Substitutions in a minibinder against the TonB C-terminal domain

The target was the C-terminal domain of a Chitinophaga TonB protein: MNVFTQVDHMPEYPGGKAALAKFLVKNFRYPEQEQFQATFFCRFVIDTTGKVIAAGILNKSLAEWSPAERALVNAVTKMPKWKPGSCAGKVVPVLFVLPLRL

The starting design was a helical minibinder of 91 residues: SKSSYSPSQIALIIKLVLNELAERYPELKEEVEEIRKIIRRRLKSGNIIEGLEELIKFIEAFNSNHGKKFTEEFGGFTLKDLKEILEELKQ

Structure prediction before any mutation:
Amino acid sequence: MNVFTQVDHMPEYPGGKAALAKFLVKNFRYPEQEQFQATFFCRFVIDTTGKVIAAGILNKSLAEWSPAERALVNAVTKMPKWKPGSCAGKVVPVLFVLPLRL
Amino acid sequence: SKSSYSPSQIALIIKLVLNELAERYPELKEEVEEIRKIIRRRLKSGNIIEGLEELIKFIEAFNSNHGKKFTEEFGGFTLKDLKEILEELKQ
Repeated sequence: MNVFTQVDHMPEYPGGKAALAKFLVKNFRYPEQEQFQATFFCRFVIDTTGKVIAAGILNKSLAEWSPAERALVNAVTKMPKWKPGSCAGKVVPVLFVLPLRL
Repeated sequence: SKSSYSPSQIALIIKLVLNELAERYPELKEEVEEIRKIIRRRLKSGNIIEGLEELIKFIEAFNSNHGKKFTEEFGGFTLKDLKEILEELKQ
């Protein structure tokens, strides 16, 4: 599968940034007492149907994921369908990187 | 529908609001970093109400000092939403 990183129209979460933030609040389960002073980079593909697939943490294998990173990936896999990305009028699969500063 | 947030959800709300404030208002970046440190200390001590109060005071002080209005949402939440969450916590 040829996954695009730069396209004419990036995928869009239904309802935009505000809805995405509310989704994370409801679905990202991490311990309230943990201190994070880092940015997490969750990466995933939005396929041509808008489904989130291949969710993970940028530059890390599954064995390297922290509990917080696993929780973030789990939340991302529960996302509803996105509006898929397009290039030259054609829907294409797009790699999306979600930076989350905690 | 009614909204009820756990302490960990409120901590995430605070962080997402600060992230978007700094992104949308780069001139606030230094001030946001200062308040982020203060709030982290409150959250580390388990003081979620105090952390949320600090965020609300920050937004109110900025509006007063810089002539800006934060009637819009940041991180999916308005100042009104944050105050309602605070009132729920105090009940």

The site comprised a target helix from Lys17 to Lys26, the following loop, and a strand from Leu100 to Leu102. Initially, binder residues Tyr5, Gln9, Leu12, Ile13 and Phe77 gathered around target Val25, while binder Glu23 and Glu33 formed salt bridges with target Lys17 and Arg101, respectively. All structures were computed, and the effects on binding were predicted from them rather than measured. Every substitution was made in the binder, and each mutant was built from and compared with the best design so far.

1. With Y5F, A11G and L16N, affinity was predicted to fall sharply. Binder Tyr5 and Leu16 had rested against target Val25 and Ala21, respectively, but the mutant could not be placed reliably. A polar residue at a nonpolar contact, or a helix-loosening glycine, may have been responsible.

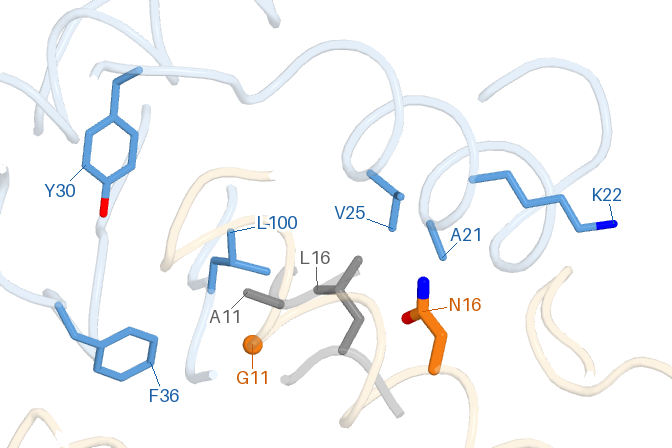
L16N and A11G near target Ala21, Val25 and Phe36, with old side chains gray, new ones orange and target residues blue. The close-ups each come from a single predicted structure, whose polar contacts are dashed; some don't hold up in repeat predictions, and the text doesn't count them.

2. The binder carrying S4N, N19D and G75A fell far short of the starting design in predicted binding. No dependable complex emerged. Binder Asn19 had hydrogen-bonded to the backbone of target Arg101, a bond that aspartate, lacking a side-chain donor, might not sustain.

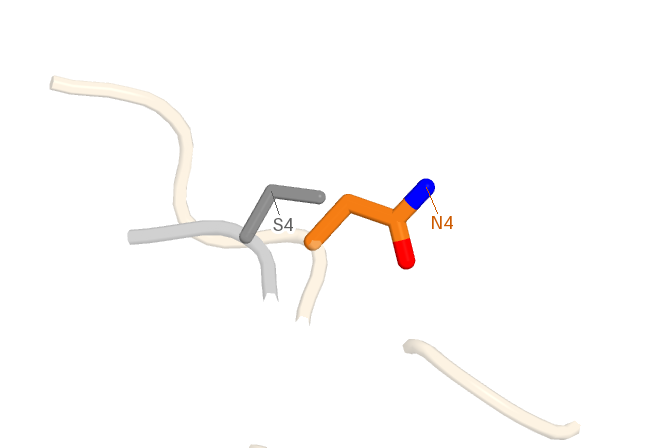
S4N, overlaid on the earlier pose, with no target residue close enough to draw.

3. For Y5P, R36S and R40L, the prediction was a large impairment. Binder Tyr5 had contacted target Val25, Arg36 had lain against target Arg101, and Arg40 had hydrogen-bonded to the backbone of target Phe36. The new binding mode was uncertain, and no single substitution could be blamed.

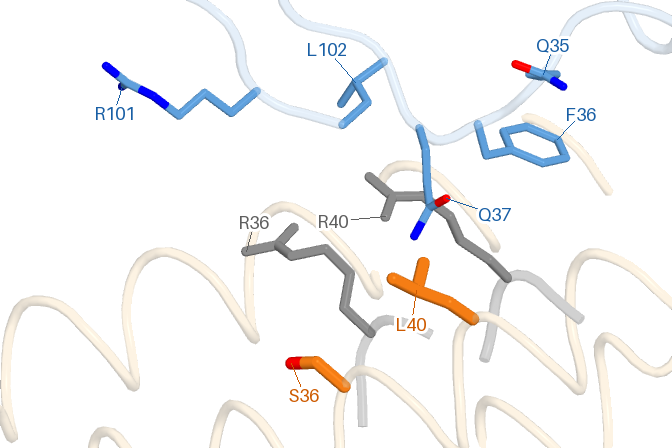
R40L and R36S near target Phe36, Gln37 and Arg101.

4. The S3Q, Q9K and K15W mutant was expected to bind far less avidly. Binder Gln9 had hydrogen-bonded to the backbone of target Val25, and binder Lys15 to target Tyr30. Altered charge and bulk may have disrupted these bonds, although no trustworthy structure was obtained.

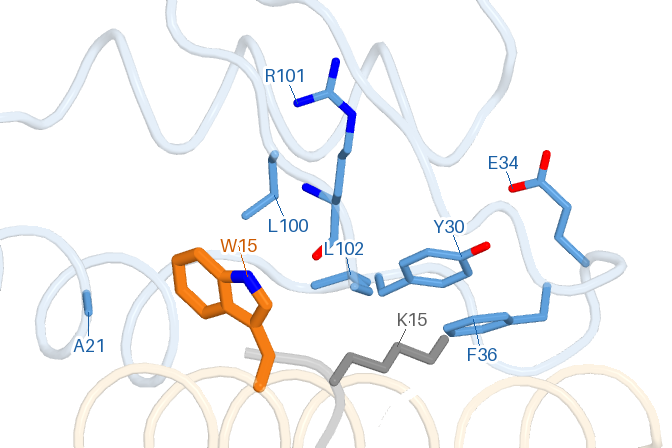
K15W near target Tyr30, Phe36 and Leu102.

5. With L12I, N19H and K44E, computed affinity dropped steeply. Binder Leu12 had nestled against target Val25 and Phe28, but the mutant's placement was unresolved. Either the different branching of isoleucine or a disturbed hydrogen bond at binder position 19 could have contributed.

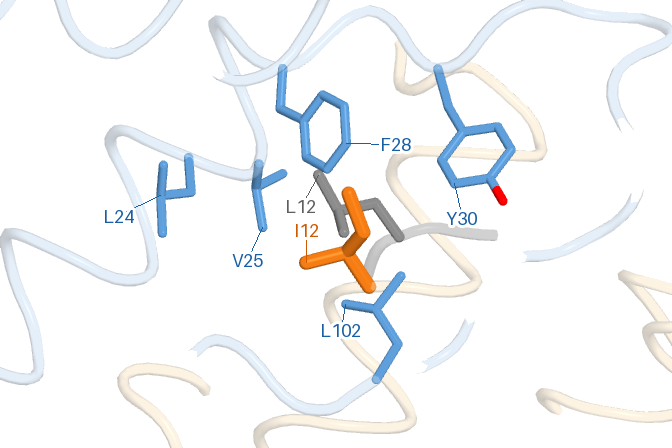
L12I near target Val25, Phe28 and Leu102.

6. The binder carrying S8R, R40L and F77Y outperformed the starting design in predicted binding and became the best design so far. Binder Ser8 had contacted target Glu32, whereas Arg8 lay against target Phe36. Binder Ala11 and Leu12 also gained contact with that ring, and Leu12 exchanged target Phe28 for Leu102. Binder Leu40 lacked the former backbone hydrogen bond and only grazed target Gln37, while Tyr77 preserved the contacts with target Lys22 and Val25. Fuller packing around target Phe36 plausibly explained the gain, though no substitution was tested alone.

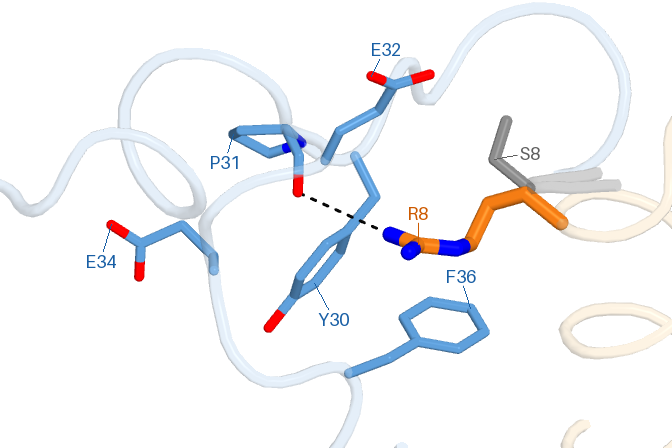
S8R near target Tyr30, Glu32 and Phe36.

7. For Q9S, K15R and E73R, severe impairment was predicted, and no reliable complex was found. Binder Lys15 had by then lain against target Phe36 and Leu102, hydrogen-bonding to the former's backbone. Arginine may have fitted poorly there, or binder Ser9 may have been too short to reach the backbone of target Val25.

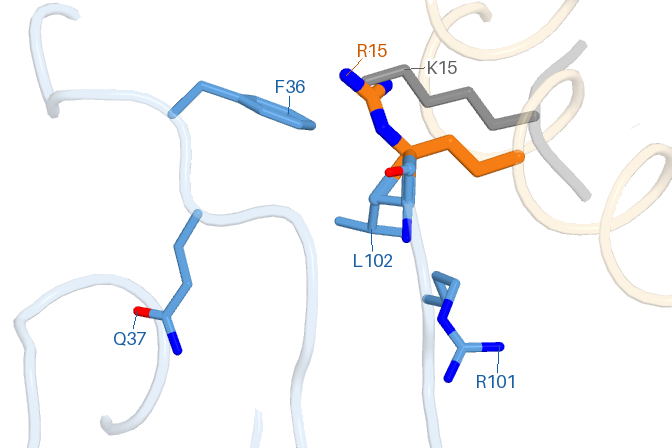
K15R near target Phe36, Arg101 and Leu102.

8. The L40D, K44R and G75A mutant was expected to bind more avidly, and all three substitutions were carried forward. Binder Lys44 had lacked a steady partner, but Arg44 hydrogen-bonded to target Gln37, perhaps through its longer reach. Binder Asp40 and Ala75, like their predecessors, only brushed the target. Elsewhere, binder Arg8 gained packing against target Glu32 and hydrogen bonds to the backbones of Glu32 and Glu34, while binder Tyr77 lost target Val25. Closer engagement of the target loop may have outweighed that loss.

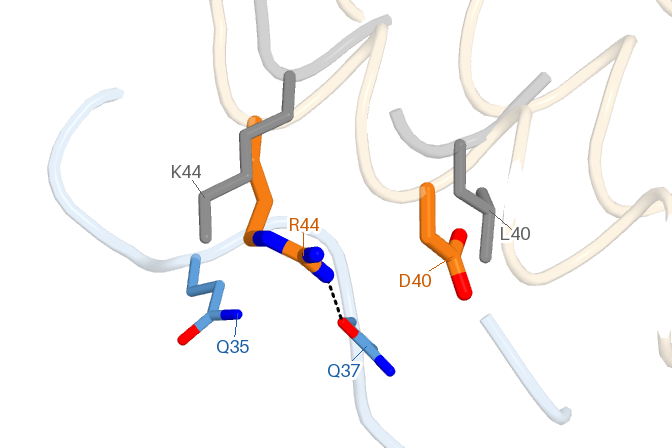
K44R and L40D near target Gln35 and Gln37.

9. With S3N, V17I and F70S, predicted affinity held steady, and the substitutions were not kept. None of these positions made lasting contact with the target before or after.

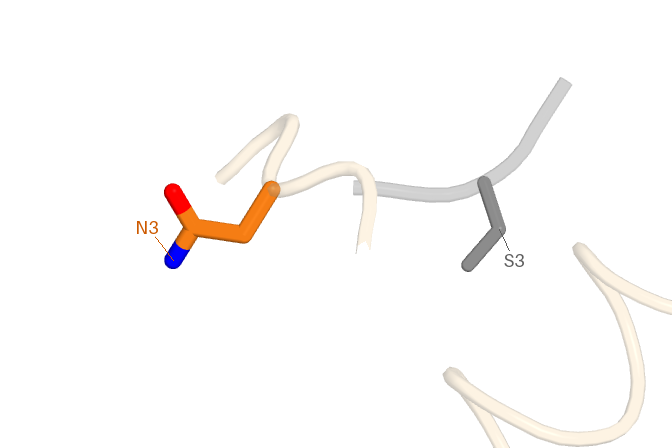
S3N, with the old binder overlaid on the new pose and no target residue close enough to draw.

10. The binder carrying K29R, D81E and E84D roughly matched the best design so far in modelled binding and was set aside. Each substitution conserved charge, and the longer Glu81 merely skimmed target Lys22.

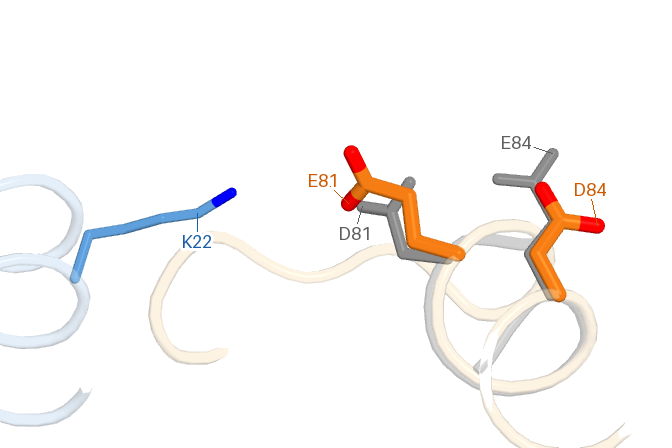
D81E and E84D with target Lys22.

11. For V17I, F62V and N65K, little change was predicted, and the best design so far stood. Neither the old nor the new side chains consistently engaged the target.

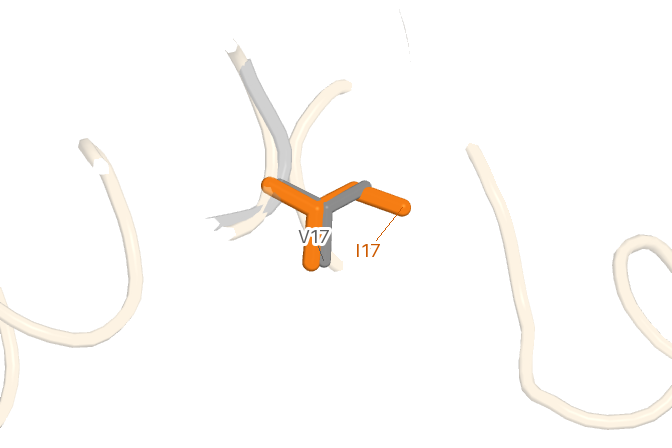
V17I, with no target residue close enough to draw.

12. The R8N, A11R and L16Y mutant was expected to bind much less avidly. Binder Asn8 hydrogen-bonded to the backbone of target Tyr30 but lacked arginine's bonds to target Glu32 and Glu34, including the Glu32 salt bridge. Binder Arg11 stayed against target Phe36, while binder Lys15 lost its hydrogen bond there. Binder Tyr16 reached beyond target Ala21 to Leu24, Val25 and Leu100, so broader contact did not ensure a better prediction.

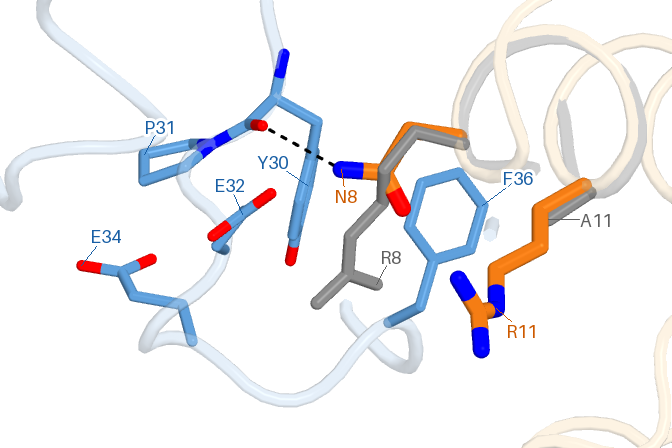
R8N and A11R near target Tyr30, Glu32 and Phe36.

13. With R8H, Q9L and D40L, predicted affinity fell greatly, and the binder's position became uncertain. Leu40 had appeared in an improved design, which cast suspicion on the other substitutions. Binder Leu9 could not offer a side-chain hydrogen bond to target Val25, and a largely neutral His8 would pair poorly with target Glu32.

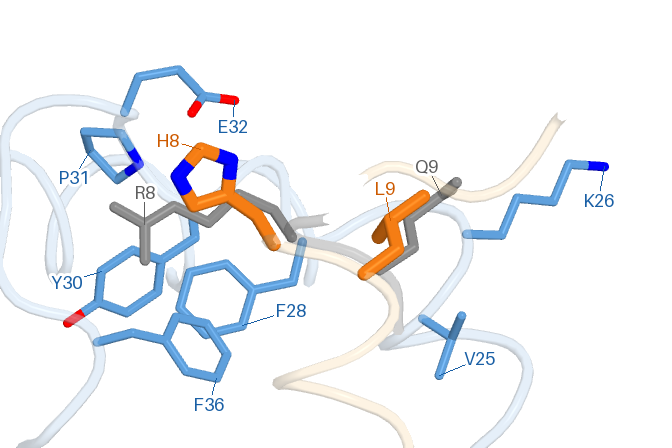
R8H and Q9L, overlaid on the earlier pose, near target Val25, Tyr30 and Glu32.

14. The binder carrying L12I, R36F and A75T underperformed the best design so far in computed binding. Binder Leu12 had touched target Val25, Phe28, Phe36 and Leu102, whereas Ile12 retained only Phe36, a plausible source of the decline. R36F removed a like charge beside target Arg101 while preserving contact, and binder Thr75 remained peripheral. New contacts from binder Arg44 to target Gln35 and from binder Tyr77 to target Val25 did not compensate.

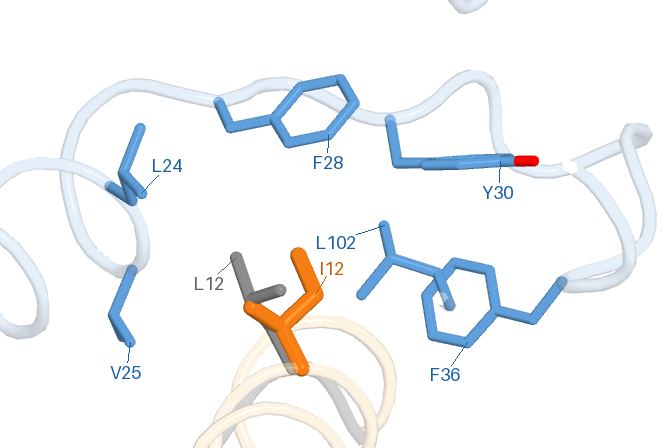
L12I near target Val25, Phe28, Phe36 and Leu102.

15. For Q9W, L16W and R36Y, a major loss of binding was predicted. The original side chains had met target Val25, Ala21 and Arg101, respectively. Large aromatic rings may have crowded these surfaces, but the complex was too uncertain to tell.

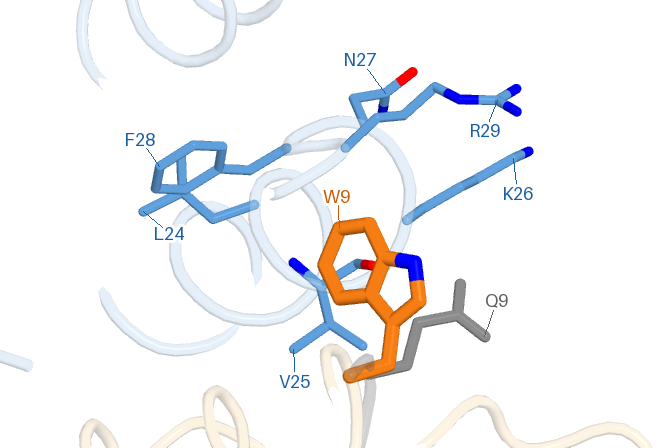
Q9W, overlaid on the earlier pose, near target Val25, Lys26 and Phe28.

16. The R8Q, L16F and G76R mutant was expected to bind less avidly. Binder Gln8 only grazed the loop that arginine had gripped, while Phe16 spread from target Ala21 onto Leu24, Val25 and Leu100. At binder position 76, a backbone hydrogen bond to target Lys22 gave way to a bond to the backbone of target Lys17 and packing against Ala18 and Ala21. These mixed changes did not identify a cause.

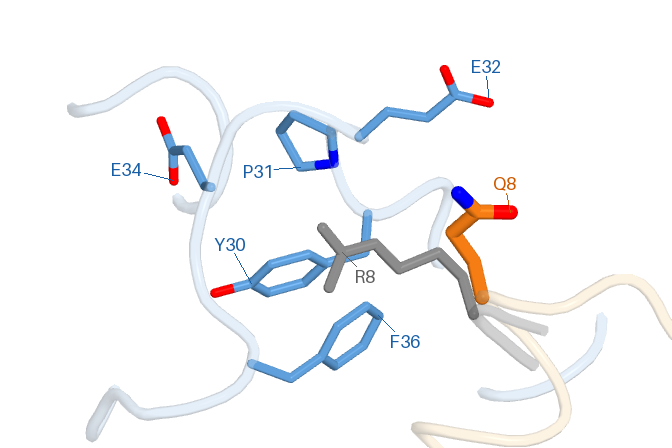
R8Q near target Tyr30, Glu32 and Phe36.

17. With R8Q, E20D and R44K, predicted affinity was about unchanged, and the mutant was not adopted. Binder Gln8 retained only its packing against target Tyr30, Lys44 traded the hydrogen bond to target Gln37 for contact with Gln35, and Asp20 stayed off the interface. Binder Leu12, Asp40 and Tyr77 gained packing against target Leu24, Gln37 and Val25, respectively, possibly offsetting the lost bonds. Neither arginine therefore appeared indispensable.

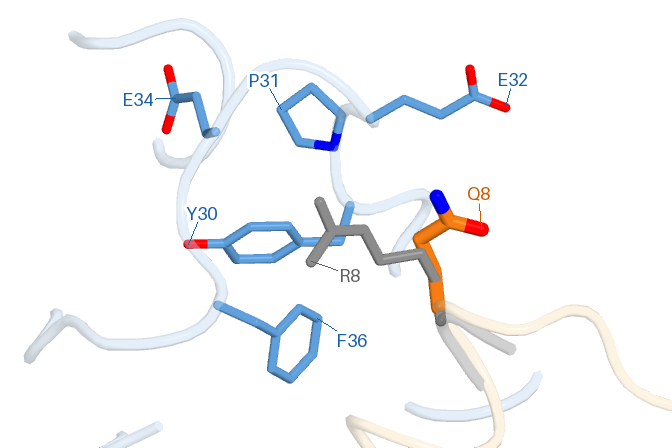
R8Q beside target Tyr30, Pro31 and Glu32.

The best design overall was mutant 8, which differed from the start by S8R, R40D, K44R, G75A and F77Y and was predicted to bind far better, with a confidently modelled interface: SKSSYSPRQIALIIKLVLNELAERYPELKEEVEEIRKIIDRRLRSGNIIEGLEELIKFIEAFNSNHGKKFTEEFAGYTLKDLKEILEELKQ

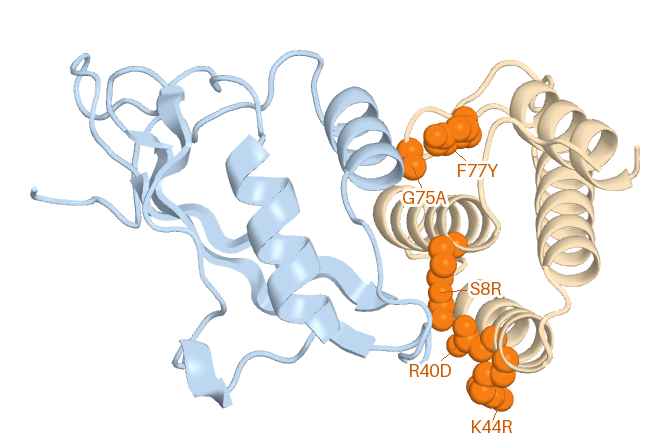
The final complex, with the target pale blue, the binder pale orange and side chains that differ from the start as orange spheres.

The predictions favored a binder whose first helix carried the interface. Leucine suited position 12, amid target Val25, Phe28, Phe36 and Leu102, flanked by a small Ala11 and aliphatic Ile13 and Leu16. Binder Gln9, Lys15 and Asn19 supplied hydrogen bonds to the target backbone, while the acidic Glu23 and Glu33, never varied, paired with target Lys17 and Arg101. Long polar side chains at binder positions 8 and 44 suited the target loop, whether both were arginine or they were glutamine and lysine. The predictions disfavored mutants with isoleucine at 12, asparagine or aromatic residues at 16, or replacements at 9, 15 or 19, although each such change was examined only alongside others.